# Side-chain swaps in a minibinder against a DinB-like protein

The target is a DinB-like domain-containing protein from Flavobacteriaceae.

Target sequence: MKFLSKVVITNKDFLKMPYQQIPEYPENYSSGNIISRLIDGLGYRYYWATDTLTDIDLKYKPSTKGFNTYETIEHIYWLSIMITNTAQNLPCIRLTPADLSPMNFDILREKTLYNLKEASELYAEKTKDDMNNYMIVIQSEGNKGEFPFWHMINGPISDALYHTGQIVSFRRTTGNPIDPKVNVFTGKARS

Starting binder sequence: SREKHLARLLREARRLARRFYLEVAVIYQRVVIAPSADAEEARLTGKGSGKPMTPEQREEFEREATEAMEEFLKALREVAAQL

All structures and changes in binding described here come from computation, not from experiment.

## Ala17Leu

Ala17, in the binder's first helix, rests against target Phe14. Swapping it for leucine is computed to be favorable, and this variant becomes the working design. Leu17 keeps that contact and reaches target Leu15, while binder Leu22 picks up target Tyr114. The longer side chain probably covers the hydrophobic patch more fully.

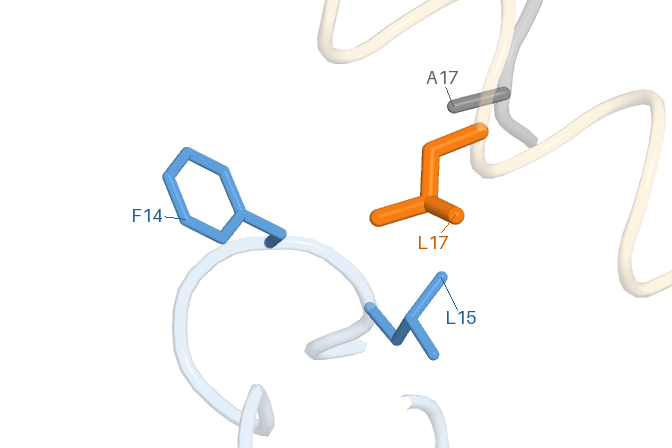
Ala17Leu beside target Phe14 and Leu15, with the old side chain gray, the new one orange and target residues blue. Throughout, dashed lines are the polar contacts of just the one model drawn; the text follows the consensus of the predictions, so the two can differ.

## Leu17Met + Tyr21Trp + Gly46Gln

Leu17 touches target Phe14 and Leu15, binder Tyr21 meets target Val8 and Leu15, and Gly46, in a binder loop, grazes target Asn104. The modelled interface deteriorates sharply. Met17 has no steady partner, Trp21 shifts to target Val7 and Asn11, and Gln46 meets target Phe105 and Asp106. Uncovering target Leu15 may contribute, as may a lost salt bridge from binder Arg15 to target Glu118.

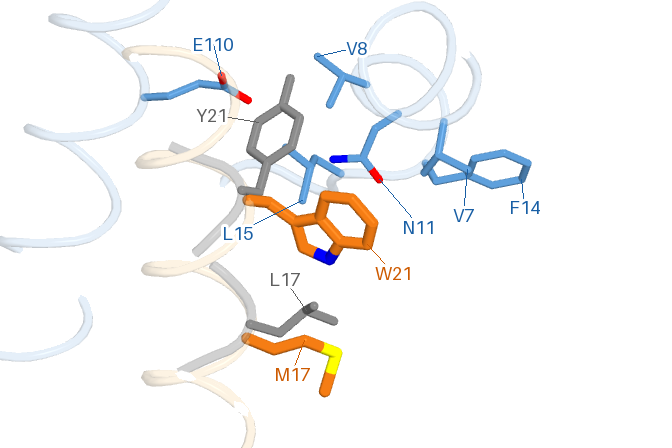
Tyr21Trp and Leu17Met with target Val7, Val8, Asn11, Phe14 and Leu15.

## Gln29Ile

Gln29, further along the first helix, hydrogen-bonds to target Asn104 and lies against target Ile107. Isoleucine here is predicted to destabilize the complex greatly. The binder can no longer be placed reliably, so contacts offer no explanation. A rigid, β-branched side chain may fit this helical site poorly.

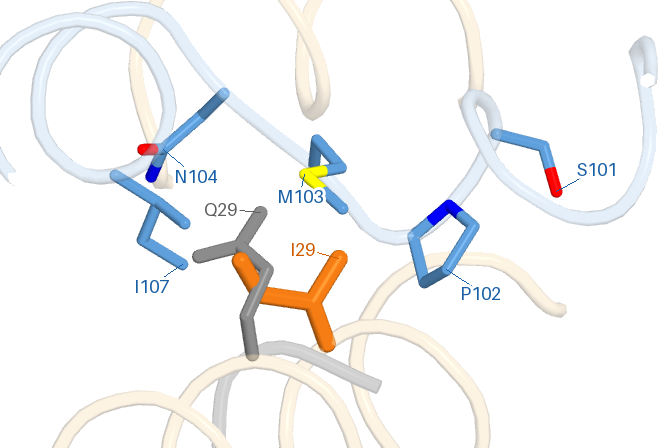
Gln29Ile with target Pro102, Met103, Asn104 and Ile107.

## Val26Tyr

Val26 nestles among target Pro102, Met103 and Ile107. Its swap to tyrosine is computed to be strongly unfavorable. Tyr26 retains the proline and methionine, but both it and binder Ala25 lose target Ile107. The ring is probably too large for the space and pushes this stretch of helix away.

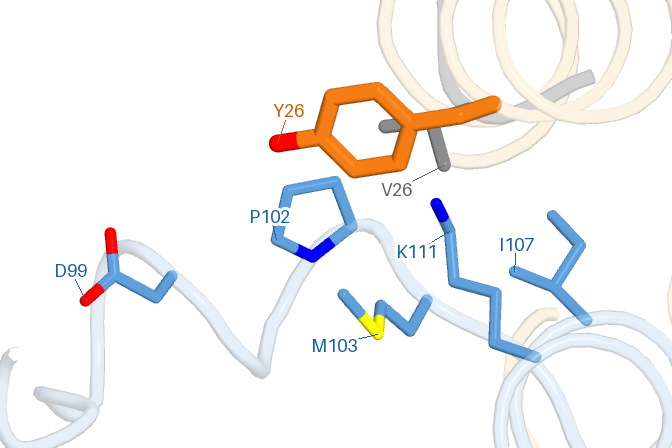
Val26Tyr with target Pro102, Met103 and Ile107.

## Leu17Val + Arg18Lys + Arg19His

Leu17 covers target Phe14 and Leu15. Binder Arg18 hydrogen-bonds to the backbone of that phenylalanine and touches target Tyr114, while binder Arg19 forms a salt bridge with target Glu118. With these swaps, the modelled interface deteriorates. Val17 reaches only the phenylalanine, Lys18 touches target Leu15 and Tyr114 without the hydrogen bond, and His19 has no lasting contact. Each shorter side chain gives something up, so the cost may be shared.

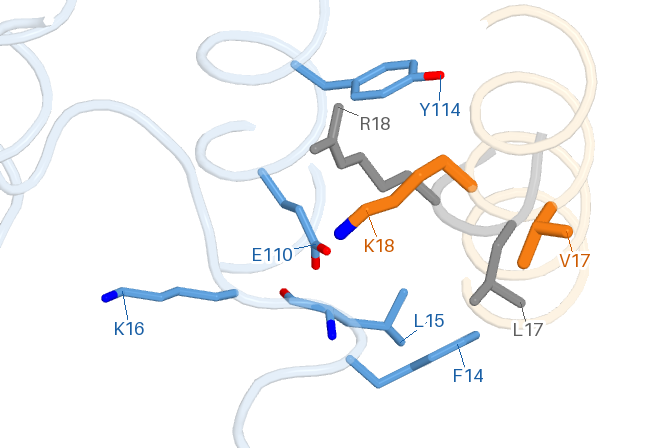
Arg18Lys and Leu17Val with target Phe14, Leu15 and Tyr114.

## Arg18Lys + Leu44Pro + Glu62Asp

Arg18 spans target Phe14 and Tyr114. In the binder's second helix, Leu44 sits among target Asp55, Leu58, Lys59 and Tyr70, and in its third, Glu62 brushes target Met1. The variant is predicted to destabilize the complex severely. Lys18 again lacks the backbone hydrogen bond, Pro44 loses target Asp55, and Asp62 settles against the methionine. Binder Arg43 also loses target Tyr70 and its backbone bond to target Phe105, which now pairs with Pro44. Proline may distort this segment, although its effect is not isolated.

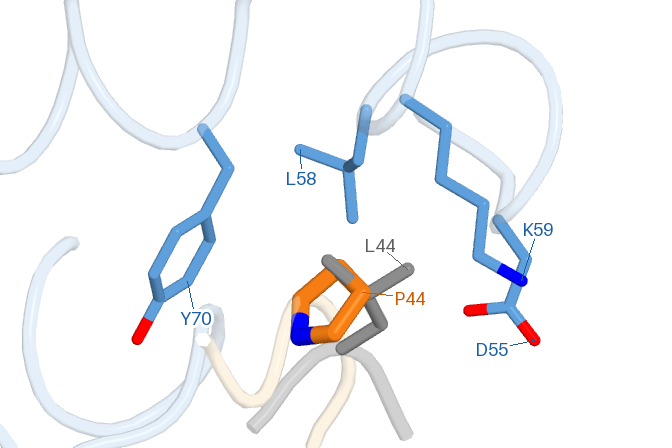
Leu44Pro with target Asp55, Leu58, Lys59 and Tyr70.

## Leu44Lys

This variant changes only Leu44, the neighbor of target Asp55, Leu58, Lys59 and Tyr70. The swap is computed to be highly unfavorable. Of those partners Lys44 keeps just the tyrosine, though it makes a backbone hydrogen bond to target Phe105. The site appears to need hydrophobic bulk, and a positive charge may be unwelcome near target Lys59.

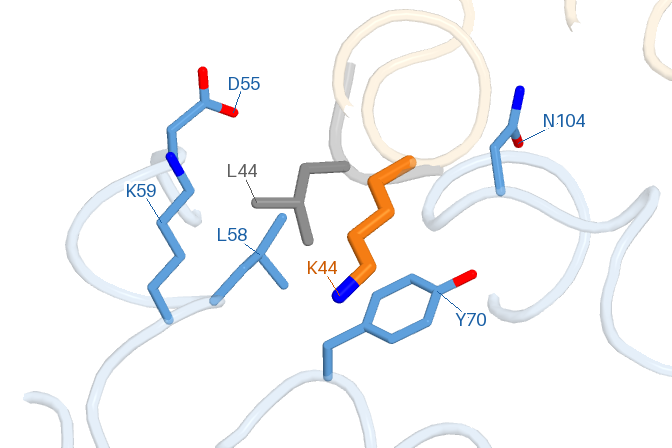
Leu44Lys with target Asp55, Leu58, Lys59 and Tyr70.

## Arg14Tyr + Tyr21Met + Gln29Ile

Binder Arg14 leans on target Phe14, binder Tyr21 on target Val8 and Leu15, and binder Gln29 on target Asn104 and Ile107. The modelled interface deteriorates greatly, leaving no dependable binding position. Gln29Ile did the same alone and could account for the result, so little can be learned about its companions.

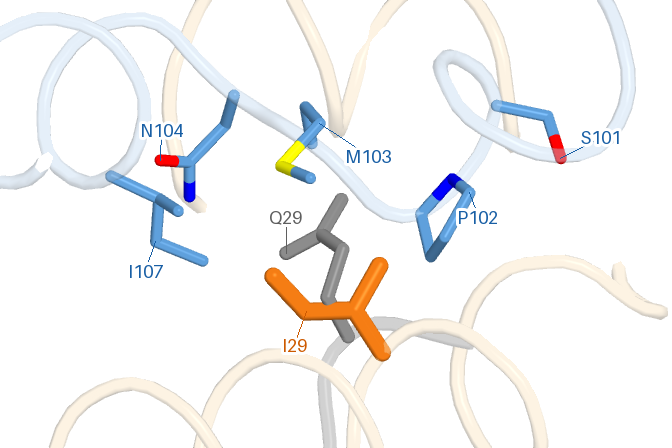
Gln29Ile with target Ser101, Pro102, Met103, Asn104 and Ile107.

## Leu17Val + Arg19Lys + Tyr21Pro

Leu17 and Tyr21 together cover target Val8, Phe14 and Leu15, while binder Arg19 pairs with target Glu118. These swaps are computed to be very unfavorable. The binder's placement becomes uncertain, so new contacts cannot be assigned. Proline, which lacks the amide hydrogen needed within a helix, is a plausible but unproven cause.

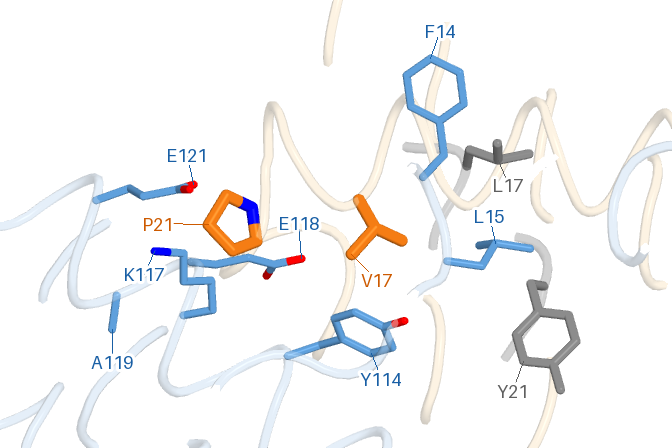
Leu17Val and Tyr21Pro, overlaid on the working design's pose, with target Phe14, Leu15, Tyr114 and Glu118.

## Arg19His + Val26Tyr + Arg43Ile

Arg19 pairs with target Glu118, and binder Val26 contacts target Pro102, Met103 and Ile107. Binder Arg43 lies on target Tyr70 and shares a backbone hydrogen bond with target Phe105. Replacing all three is predicted to destabilize the complex markedly, and no trustworthy arrangement emerges. Val26Tyr was already costly alone, and removing the arginines may compound it.

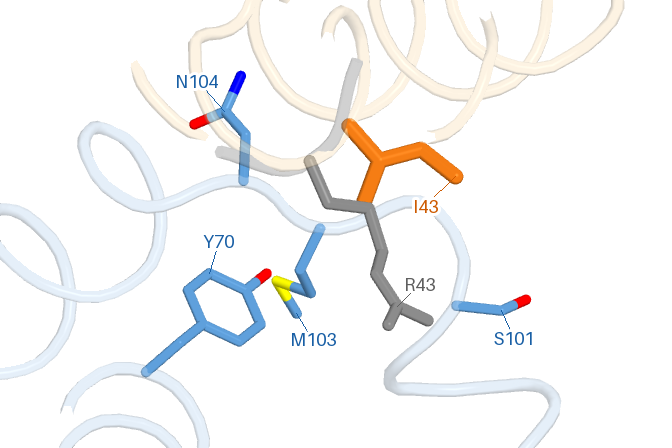
Arg43Ile with target Tyr70, Ser101, Met103 and Asn104.

## Arg18Val + Tyr21Trp + Leu44Trp

Arg18 bonds to the backbone of target Phe14, binder Tyr21 touches target Val8 and Leu15, and binder Leu44 fills the site around target Leu58. The combination is computed to be unfavorable. Val18 touches only target Tyr114, Trp21 finds no steady partner, and binder Leu17 loses target Phe14. Trp44 retains target Leu58, Lys59 and Tyr70, while binder Arg43 gains a salt bridge to target Glu74. Preserved hydrophobic contact at position 44 may be why the loss is milder than with lysine.

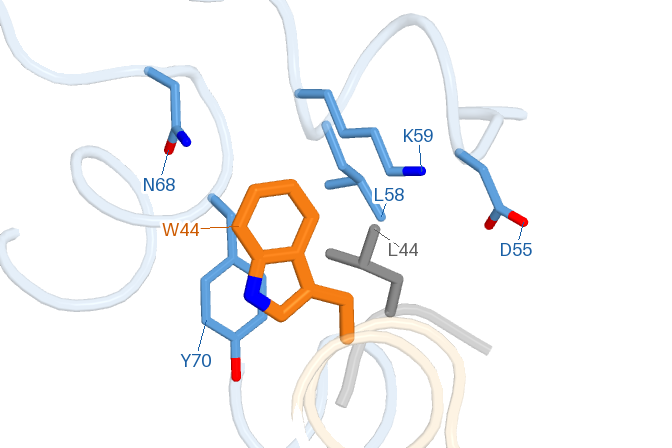
Leu44Trp with target Asp55, Leu58, Lys59 and Tyr70.

## Leu22Met

Leu22 lies along a target helix, against its Glu110, Lys111 and Tyr114. With methionine, the modelled interface deteriorates. Met22 keeps the charged pair but exchanges the tyrosine for target Ile107. Leucine's compact fork probably matches this surface better than a flexible, unbranched chain.

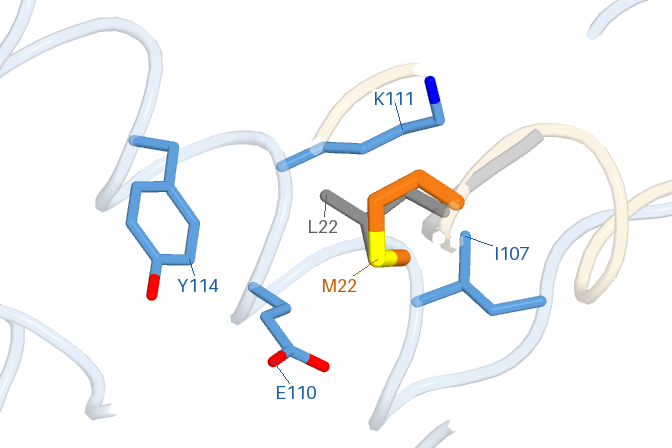
Leu22Met with target Ile107, Glu110, Lys111 and Tyr114.

## Arg15His + Phe20Ala + Gln29His

In the binder, Arg15 forms a salt bridge with target Glu118, Phe20 has no regular target partner, and Gln29 hydrogen-bonds to target Asn104. The variant is predicted to destabilize the complex heavily, and its docking is too uncertain to interpret. Losing the salt bridge could matter, as could removing a ring that may support the binder's own fold.

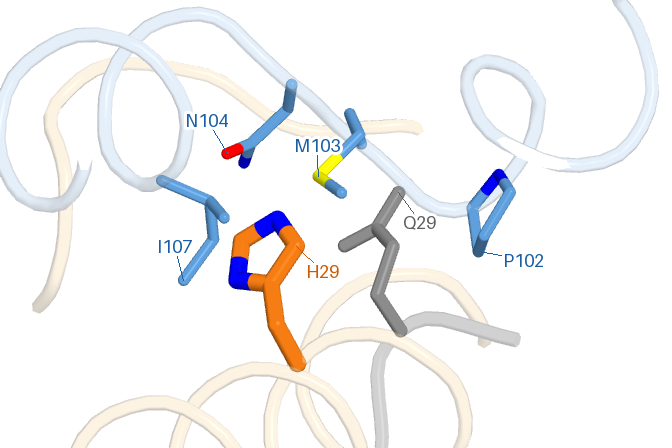
Gln29His with target Pro102, Met103, Asn104 and Ile107.

## Arg19Thr + Leu22Tyr + Ala42Pro

Arg19 pairs with target Glu118, binder Leu22 meets target Glu110, Lys111 and Tyr114, and binder Ala42 skims target Asn104. The modelled interface deteriorates steeply. Tyr22 keeps the leucine's partners and adds a hydrogen bond to target Glu110, but Thr19 loses the salt bridge and binder Val26 loses target Met103, which Pro42 only grazes. The missing charge pair, or proline strain in the second helix, may outweigh the gains.

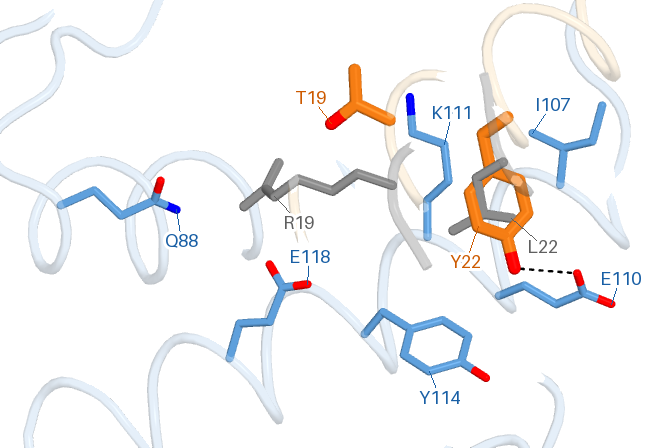
Leu22Tyr and Arg19Thr with target Glu110, Lys111, Tyr114 and Glu118.

## Arg18Glu + Phe20Leu + Ala25Asp

Arg18 engages target Phe14 and Tyr114, binder Phe20 makes no lasting contact, and binder Ala25 touches target Ile107. Together the swaps are computed to be strongly unfavorable. Glu18 trades the backbone hydrogen bond for a salt bridge to target Lys117, Leu20 remains unengaged, and Asp25 sits close to target Glu110. Repulsion between these last two acids is a likely contributor.

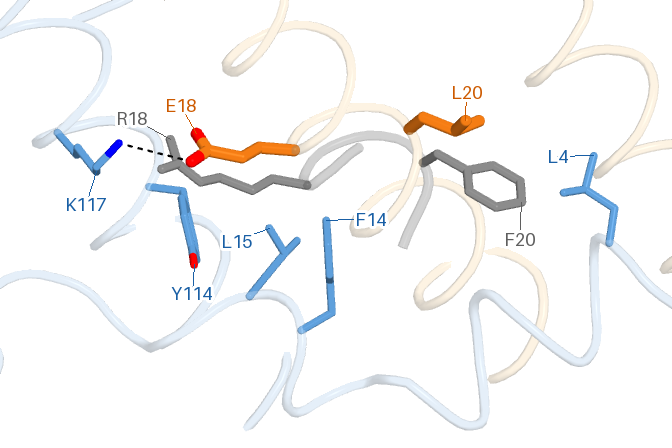
Arg18Glu and Phe20Leu with target Phe14, Leu15, Tyr114 and Lys117.

## Ala25Lys + Gln29Phe + Glu62Ile

Ala25 and Gln29 both touch target Ile107, the glutamine also bonds to target Asn104, and binder Glu62 brushes target Met1. This variant is predicted to stabilize the complex and becomes the working design, with Leu17 retained. Lys25 keeps the isoleucine contact and forms a salt bridge with target Glu110. Phe29 spreads across target Pro102, Met103 and Asn104, while Ile62 has no steady partner. Binder Arg14 and Leu17 also reach target Val7 and Leu4, respectively. Charge pairing and broader coverage of the loop may both help, though they arrive together.

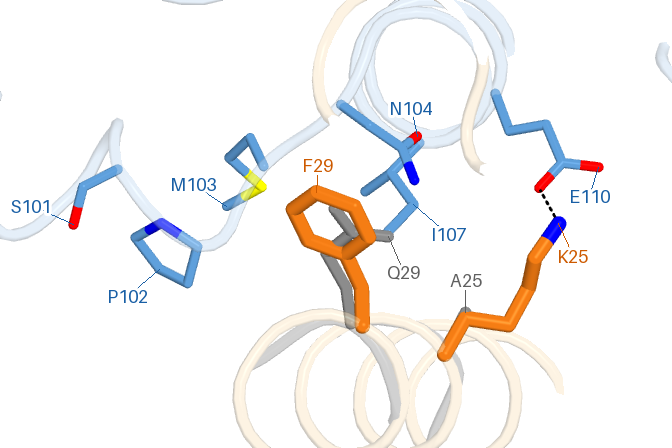
Gln29Phe and Ala25Lys with target Pro102, Met103, Asn104, Ile107 and Glu110.

## Phe29Ser

Phe29 covers the target loop from Pro102 to Asn104. When serine takes its place, the modelled interface deteriorates. Ser29 hydrogen-bonds to the backbone of target Pro102 but gives up the ring's contacts, and the recent gains at target Val7 and Leu4 disappear. This suggests that surface coverage is worth more here than a small polar interaction.

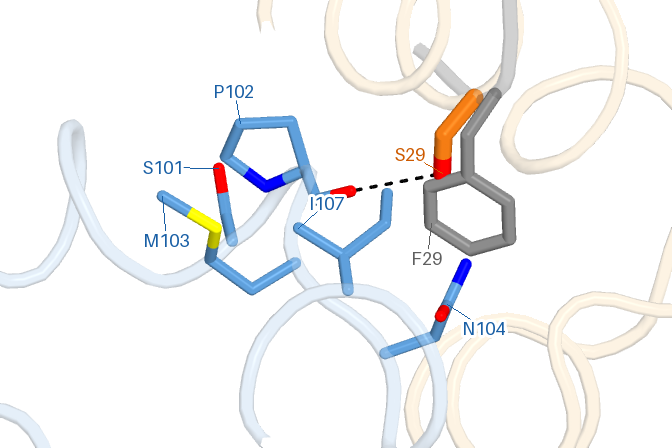
Phe29Ser with target Pro102, Met103 and Asn104.

## Ala17Leu + Ala25Lys + Gln29Phe + Glu62Ile

The best design carries these four swaps, and its modelled interface, predicted with confidence, improves greatly on the starting one.

Final binder sequence: SREKHLARLLREARRLLRRFYLEVKVIYFRVVIAPSADAEEARLTGKGSGKPMTPEQREEFIREATEAMEEFLKALREVAAQL

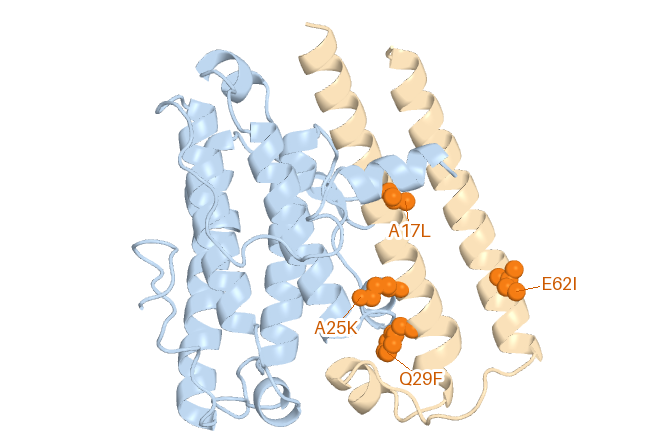
The final complex, with the target pale blue, the binder pale orange and side chains that differ from the start as orange spheres.

## What the target wants from a binder

The binder's first helix carries most of the modelled interface. The predictions favor leucine at 17 against target Phe14, leucine at 22 along target Glu110 and Lys111, a compact valine at 26 beside target Ile107, and phenylalanine at 29 over the target's Pro102 loop. In the second helix, they favor leucine at 44 among target Leu58, Lys59 and Tyr70, next to the backbone bond from binder Arg43 to target Phe105.

Evidence for the charged positions comes only from combined swaps. It points to lysine at 25 opposite target Glu110, arginines at 15 and 19 near target Glu118, and arginine at 18 between target Phe14 and Tyr114.

Single swaps argue against methionine at 22, tyrosine at 26, isoleucine or serine at 29, and lysine at 44. Less directly, the predictions disfavor an acid at 25 and proline within the contacting helices. Overall, they favor hydrophobic side chains matched to each site in size and shape, flanked by positive charges that meet the target's glutamates.